Scientist: The target is the epsilon subunit of the F0F1 ATP synthase from Metamycoplasma, part of the rotary enzyme that makes ATP.
Target sequence: MAKLFNITINTPDGLYLDEDIQIATFKTSQGYKGIMANATEFTAAIIPSKLILKYGDNTEKIYYVGTGIIHFKDNYMSIIINEISLTPLQKIKFEENEEAKKYSIIEQFSIKRNLIK
Starting binder, a 93-residue minibinder: DKEVLRALLKFISKLMAVNESGMSPEEKNRRINEILSETMKELEKLFEGESDSPDDIDVRRMAVAMMSIVGEGKNPIPLLRAFKRILESLLAQ

In silico complex, binder last:
């Protein structure tokens, strides 16, 4: 009998998902990580990648996610990400280039916020 | 380490207050930009310290991720509550 834990995914547009799952697989700076029920508490930054959710009936869904934060404690996983889709993400990247290096992190966020209405 | 978390929690609380205010959309946007600027200055000062600790690096990446997500713009209350819960859990350790 597979043990389940609760996962919620929030985006800037609101709650995207709130379900019980068996395994979550995601990518951090240290590579892909798989989390099952009763794992110890952790917090990590998620980098753009696939998020693979395996459900109690062993079916899987693949989500494509952007940048985010994941926290797991007491069989509750909370994910906050800037973007999620069932299809590969095709967003116009604000890529740091030689000109972007002139700006502080604060200025870079302010510029990005003004571009994203 | 905990100073960064407290700065982030203060930041989230201020954003929630703005979202619940009766300000015009233009005033809210101006206030949010002020809060972003204030918070990033505080974080940059905290990050100027030399640190090779993996724990400090993880906290910095989390802070950058949070600020990046908030910089996307809409930030509805449920998202801000999710941030708040994470920060409060980390501070309680």
């Amino acid at each position: 009998m597979a043990k389940l834990f609760n996962i919620t995914i929030n985006t800037p547009d609101g709650l995207y998902l709130d379900e019980d799952i068996q395994i979550a697989t995601f990518k951090t700076s240290q590579g892909y990580k798989g989390i099952m029920a009763n794992a110890t508490e952790f917090t990590a930054a998620i980098i753009p990648s696939k998020l693979i959710l395996k459900y109690g009936d062993n079916t899987e869904k693949i989500y494509y996610v952007g940048t985010g934060i994941i926290h797991f404690k007491d069989n509750y996983m909370s994910i906050i990400i800037n973007e999620i889709s069932l299809t590969p993400l095709q967003k116009i990247k604000f890529e740091e280039n030689e000109e972007a290096k002139k700006y502080s992190i604060i200025e870079q966020f302010s510029i990005k916020r003004n571009l994203i209405k | 380490d905990k100073e960064v978390l407290r700065a982030l929690l203060k930041f989230i609380s201020k954003l929630m207050a703005v979202n619940e205010s009766g300000m015009s959309p233009e005033e809210k946007n101006r206030r949010i930009n002020e809060i972003l600027s204030e918070t990033m200055k505080e974080l940059e000062k905290l990050f100027e310290g030399e640190s090779d600790s993996p724990d400090d690096i993880d906290v910095r990446r989390m802070a950058v991720a949070m600020m990046s997500i908030v910089g996307e713009g809409k930030n509805p209350i449920p998202l801000l509550r999710a941030f708040k819960r994470i920060l409060e859990s980390l501070l309680a350790q």
Where on the target does this binder sit, and how do we know?

Colleague: We know only from computation. The structures are models, and each change in binding is read from how a structure prediction model scores that variant's interface; nothing is measured. In the model, the binder covers a mostly greasy surface with charged edges. The target offers Ile69 and Ile80 on its strands, Pro12 in a loop, and Ile106 and Phe109 on a helix that also carries Lys112 and Arg113. Binder helices 3 and 4 supply most of the greasy contacts, through Ala65, Met66, Ile69, Leu79, Ala82 and Phe83. At the edges, binder Asn33 hydrogen-bonds to target Arg113, Glu72 pairs with Lys112, and Lys74 pairs with Asp13.

Scientist: Start with G73E, in the loop between helices 3 and 4. What does a negative charge do there?

Colleague: Predicted affinity stays about level, so the parent is unchanged. Neither Gly73 nor Glu73 makes a lasting contact with the target. The new side chain probably points into solvent, where its charge finds no partner.

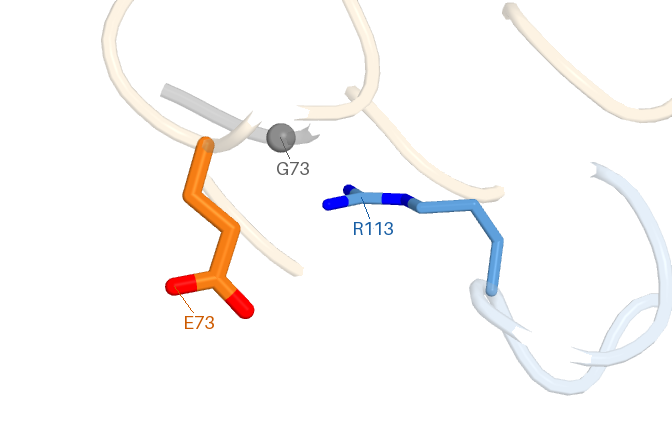
Close-up of G73E, with the old side chain in gray, the new one in orange and target Arg113 in blue. Here and below, any dashes link polar atoms that lie close in one sampled model; the discussion ignores those that don't recur across predictions.

Scientist: Next is R61E, on helix 3, which reverses a charge.

Colleague: This variant is a better predicted binder and becomes the parent. The contacts don't explain why: Arg61 only grazes target Ser29 and Ala45, and Glu61 does the same. Binder Glu72 even loses its contact with target Pro12.

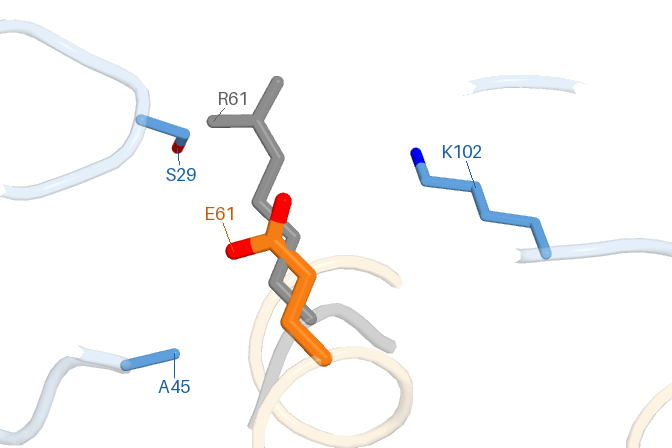
Close-up of R61E beside target residues Ser29, Ala45 and Lys102.

Scientist: Then a triple variant, N33L+I57L+I86Y. Those sit on helices 2, 3 and 4.

Colleague: The modelled interaction gets far weaker, and the parent stays. The model no longer places the binder reliably, so there are no new contacts to read. In the parent, Asn33 hydrogen-bonds to target Arg113, Ile86 rests against target His71, and Ile57 has no lasting contact. Leucine can't replace the asparagine's hydrogen bond, which may contribute, but the three edits can't be separated.

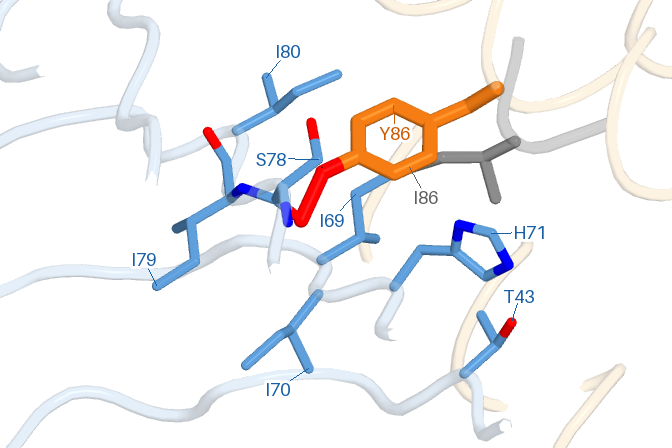
Close-up of I86Y with target residues Thr43, Ile69, Ile70, His71, Ser78, Ile79 and Ile80.

Scientist: Another triple: M62I+P78A+S89D. Position 62 is on helix 3, and the other two are on helix 4.

Colleague: Predicted affinity rises, and all three edits carry forward. The clearest new contacts are at position 89. Ser89 brushes target Glu41, His71 and Lys73, whereas Asp89 forms a salt bridge with Lys73 and a hydrogen bond to His71. A negative charge plausibly suits that lysine. Ile62 touches Thr43 and Ile69 lightly where Met62 lay firmly against Ile69, and Ala78 keeps Pro78's slight contact with Asn10. Aspartate looks like the likeliest contributor, but no variant isolates it.

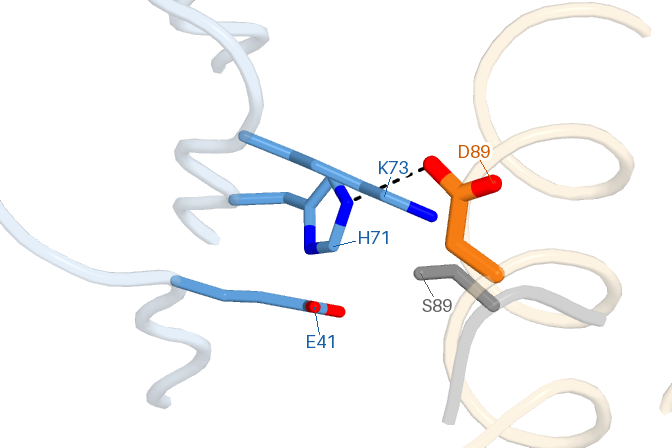
Close-up of S89D with target residues Glu41, His71 and Lys73.

Scientist: What about L79Q, putting a polar side chain on helix 4?

Colleague: It comes out about even with the parent, which stays. Leu79 sits against target Thr11, Pro12 and Ile80; Gln79 keeps only Ile80. Glutamine is similar in length to leucine, which may be why that contact survives, and losing the other two costs little in this prediction.

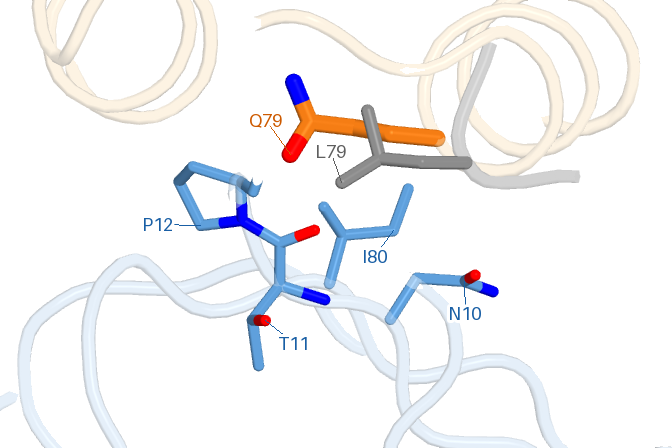
Close-up of L79Q with target residues Asn10, Thr11, Pro12 and Ile80.

Scientist: Now F47A+I62K+L79A, spread over helices 2, 3 and 4.

Colleague: That is a far poorer predicted binder, so the parent stays. Lys62 actually gains firmer contact with target Thr43 and Ile69. Ala79 is left with light touches on Asn10, Thr11 and Ile80, as expected from a much smaller side chain. Position 47 has no lasting target contact before or after. The contacts alone don't account for so large a drop, and the blame can't be divided among the edits.

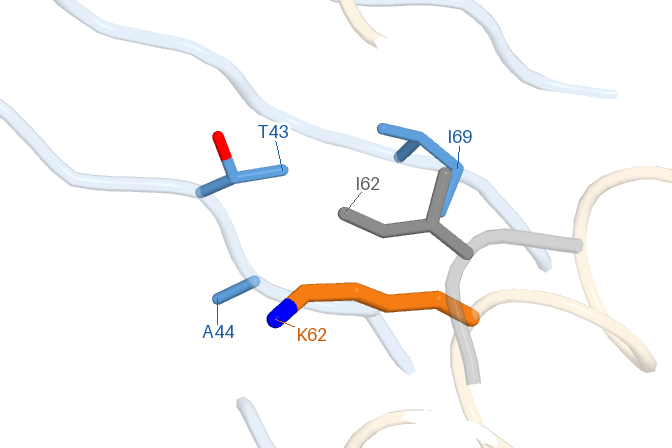
Close-up of I62K with target residues Thr43, Ala44 and Ile69.

Scientist: R60K on helix 3 keeps the positive charge. Does it matter?

Colleague: Hardly; the modelled interaction is about as strong as before, and the parent stays. Arg60 has no lasting contact, while Lys60 rests against target Ile105. With the charge conserved, a small effect is unsurprising.

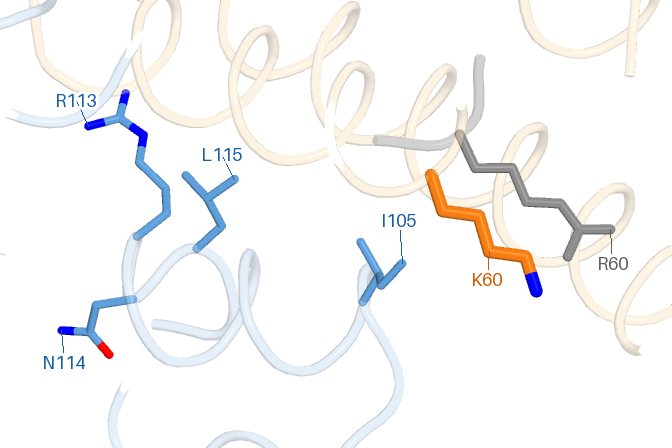
Close-up of R60K with target residues Ile105, Arg113, Asn114 and Leu115.

Scientist: S68Q is also on helix 3, and trades a short polar side chain for a longer one.

Colleague: It gives a stronger modelled interaction and becomes the parent. Ser68 makes no lasting contact in the previous parent, but Gln68 lies against target Thr67 and hydrogen-bonds to it. The extra length probably lets it reach. Nearby, Gly71's backbone now hydrogen-bonds to target Arg113, and Glu72 forms a salt bridge with Lys112. In exchange, Glu72 leaves Asn82 and Lys74 loses its salt bridge with Asp13.

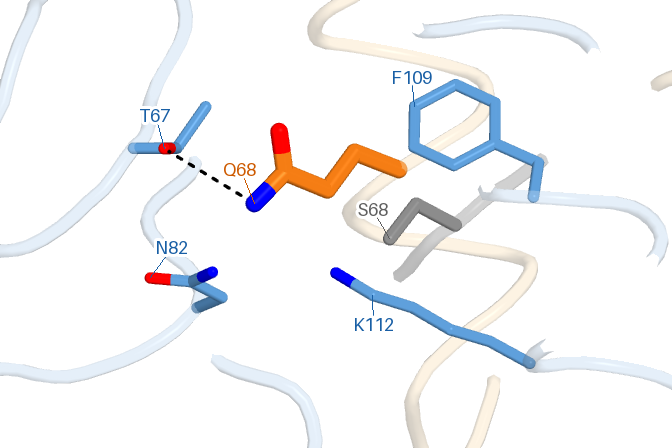
Close-up of S68Q with target residues Thr67, Asn82, Phe109 and Lys112.

Scientist: With Gln68 in place, what happens if L79Q is tried again?

Colleague: This time it is a poorer predicted binder, and the parent keeps Leu79. As before, the glutamine holds on to target Ile80 but gives up Thr11 and Pro12. Here other contacts go too: Glu72 swaps its salt bridge with Lys112 for a hydrogen bond to Asn82, and Lys74 leaves Pro12. A polar side chain is probably a weaker match for this greasy patch, though how much that costs seems to depend on the rest of the binder.

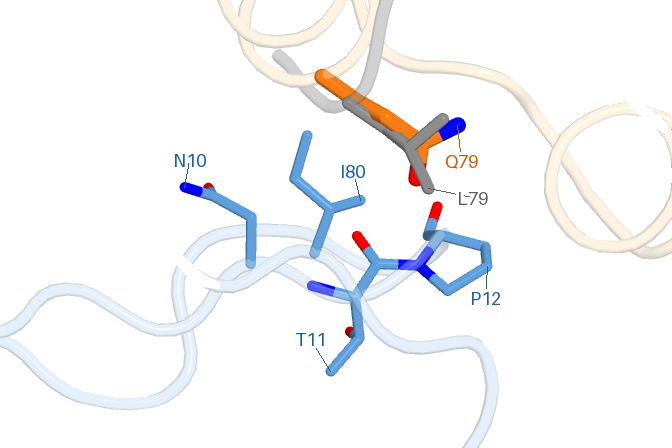
Close-up of L79Q in the newer parent, with target residues Asn10, Thr11, Pro12 and Ile80.

Scientist: P76S, in the loop before helix 4?

Colleague: Predicted affinity falls, and the parent stays. Pro76 rests against target Pro12; Ser76 replaces that with a hydrogen bond between the two backbones. Glu72 gains a hydrogen bond to Asn82 and Lys74 regains its salt bridge with Asp13, but Gly71's backbone loses Arg113. Serine's smaller, more polar side chain is probably a poorer partner for a proline.

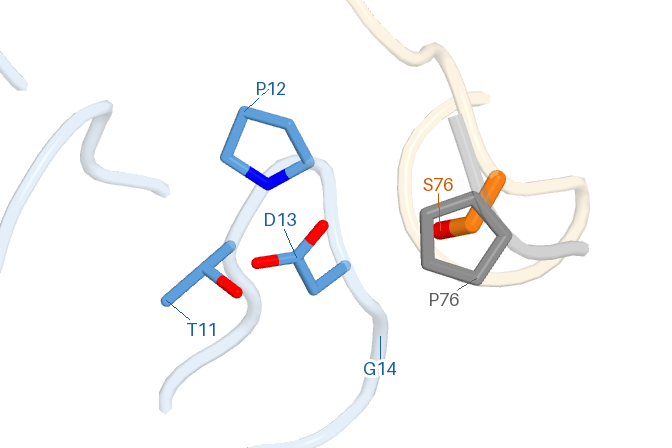
Close-up of P76S with target residues Thr11, Pro12, Asp13 and Gly14.

Scientist: Since Asp13 is close by, does K74R in the same loop use it better?

Colleague: It does make the salt bridge, yet predicted affinity is about unchanged and the parent stays. Arg74 keeps Lys74's contact with target Pro12 and adds the pairing with Asp13, while Glu72 gains a hydrogen bond to Asn82. That pairing may be too exposed to be worth much.

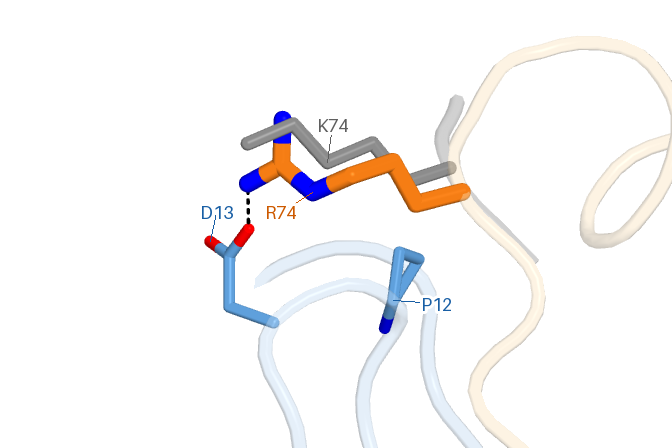
Close-up of K74R with target residues Pro12 and Asp13.

Scientist: And I62M, which puts back the starting residue on helix 3?

Colleague: The two are nearly tied as predicted binders, so the parent keeps Ile62. Isoleucine lies against target Thr43 and methionine against Ile69. Both are greasy and of similar size, which probably explains the tie.

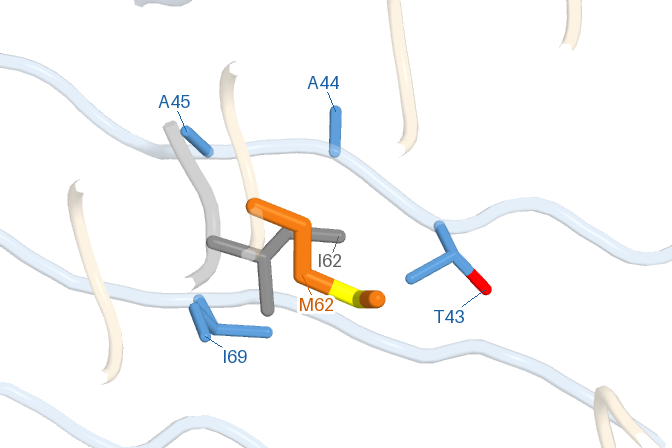
Close-up of I62M with target residues Thr43, Ala44, Ala45 and Ile69.

Scientist: Q68N keeps the amide but shortens the side chain. Is the amide enough?

Colleague: Apparently not: the modelled interaction weakens, and Gln68 stays in the parent. Asn68 loses both the hydrogen bond and the packing at target Thr67, and only skims Phe109 and Lys112. The shorter side chain probably falls short. Glu72 also gives up its packing against Lys112, though it gains a hydrogen bond to Asn82.

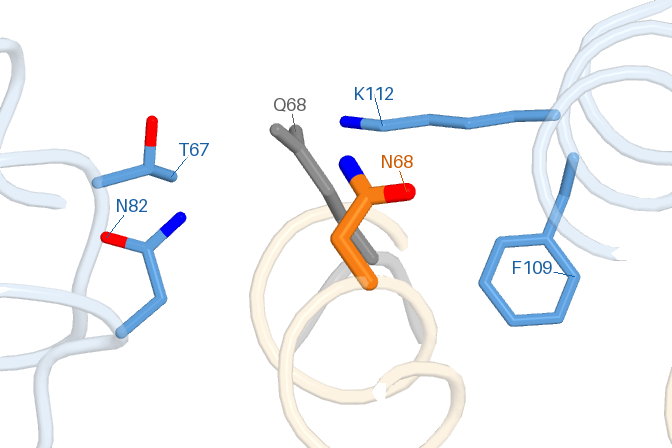
Close-up of Q68N with target residues Thr67, Asn82, Phe109 and Lys112.

Scientist: Back to the loop glycine, with G73V this time.

Colleague: It is a poorer predicted binder, and the parent stays. Val73 makes no lasting contact, where Gly73 lightly touched target Pro12. The visible losses are elsewhere: Asn33 and Gly71's backbone both lose their hydrogen bonds to Arg113. Why a valine here would disturb them isn't clear from the contacts, especially as G73E was neutral in an earlier parent.

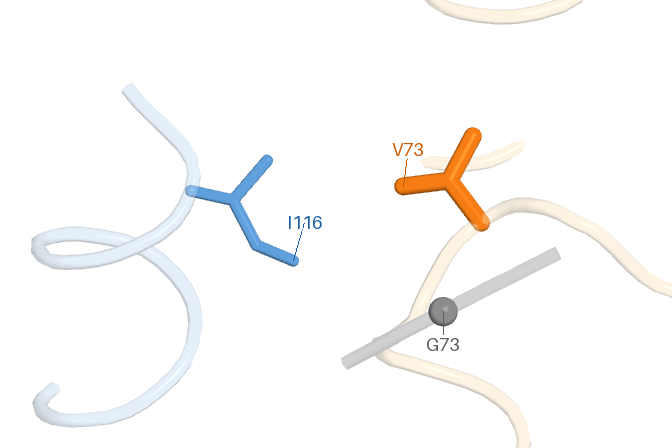
Close-up of G73V with target Ile116, the old binder laid onto the new pose.

Scientist: G71T, at the end of helix 3, also replaces a glycine.

Colleague: Predicted affinity falls sharply, and the parent stays. The binder shifts on the target. Gly71's backbone hydrogen bond to Arg113 disappears, as does Asn33's, and Met40 loses Ile106. Thr71 itself only grazes Lys112. Glycine has no side chain, so threonine's added bulk may not fit in this spot.

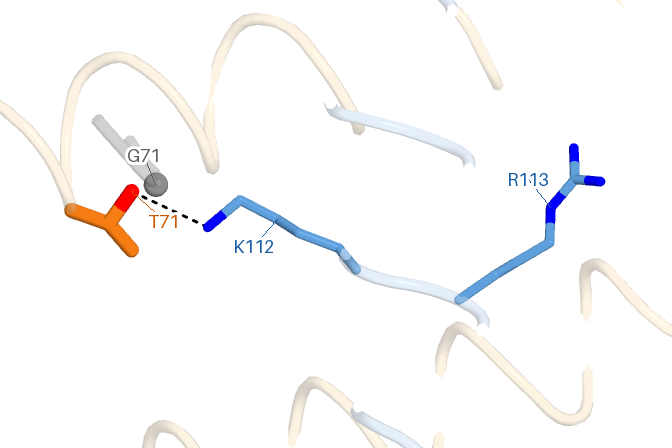
Close-up of G71T with target residues Lys112 and Arg113.

Scientist: And N29I+E61V+A78Q, on helices 2, 3 and 4?

Colleague: The modelled interaction is far weaker, so the parent stays. Glu61, which hydrogen-bonds to target Ser29 in this parent, becomes a valine resting against Ala45; valine's side chain can't make that bond. Ile29 loses a light touch on Arg113, and Gln78 only brushes Asn10 and Leu15. The hydrogen bonds from Asn33 to Arg113 and from Gln68 to Thr67 go as well. No single edit can be held responsible.

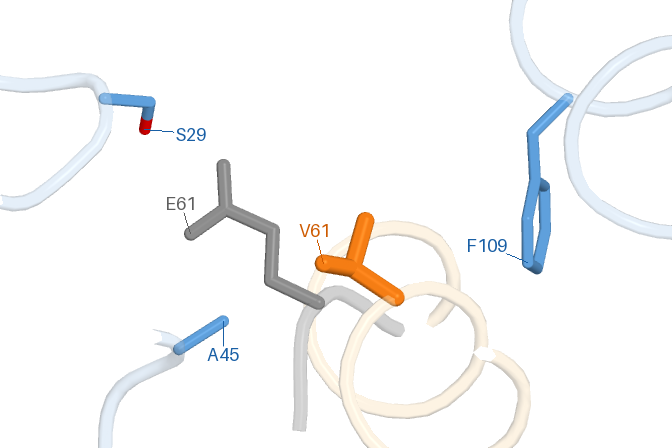
Close-up of E61V with target residues Ser29, Ala45 and Phe109.

Scientist: So which design stands as the best overall?

Colleague: It is the parent that S68Q produced, which also carries R61E, M62I, P78A and S89D. It is a far better predicted binder than the starting design, though whether it really binds is unknown.
Best design: DKEVLRALLKFISKLMAVNESGMSPEEKNRRINEILSETMKELEKLFEGESDSPDDIDVREIAVAMMQIVGEGKNPIALLRAFKRILEDLLAQ

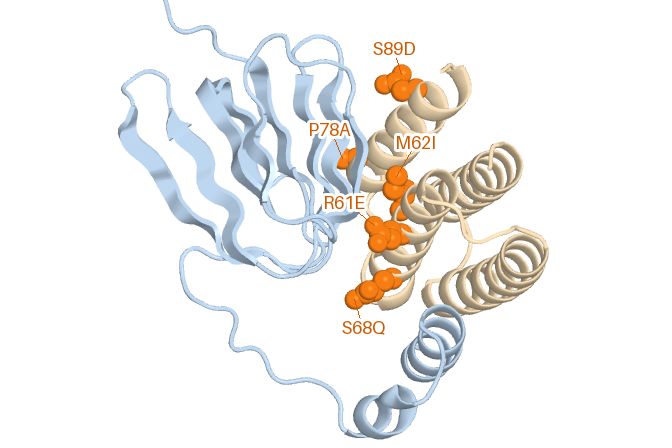
The whole complex, target in pale blue and binder in pale orange, with side chains that differ from the start as orange spheres.

Scientist: What does this target want from a binder, then?

Colleague: The predictions favor a greasy center with well-matched polar edges. Binder Ala65, Met66, Ile69, Ala82 and Phe83 cover target Ile69 and Ile80, though none of them was varied. Position 79 favors leucine: glutamine was neutral once and worse later. Position 62 accepts isoleucine or methionine, and Pro76 does better than serine against target Pro12.

At the edges, position 68 favors glutamine, long enough to reach Thr67; serine and asparagine both do worse. Glutamate at 61 beats arginine, for reasons the contacts leave open. Aspartate at 89 suits Lys73 and His71, but it arrived with two other edits, so its share is unproven. Asn33 and Glu72 are worth keeping for Arg113 and Lys112, with the caution that Asn33 was changed only in a group and Glu72 never.

As for what to avoid, keep Gly71 free of a side chain, and be wary of valine at Gly73, though glutamate was tolerated there earlier. Don't count on an extra salt bridge to help, either: Arg74 gains one with Asp13 and predicted affinity doesn't move.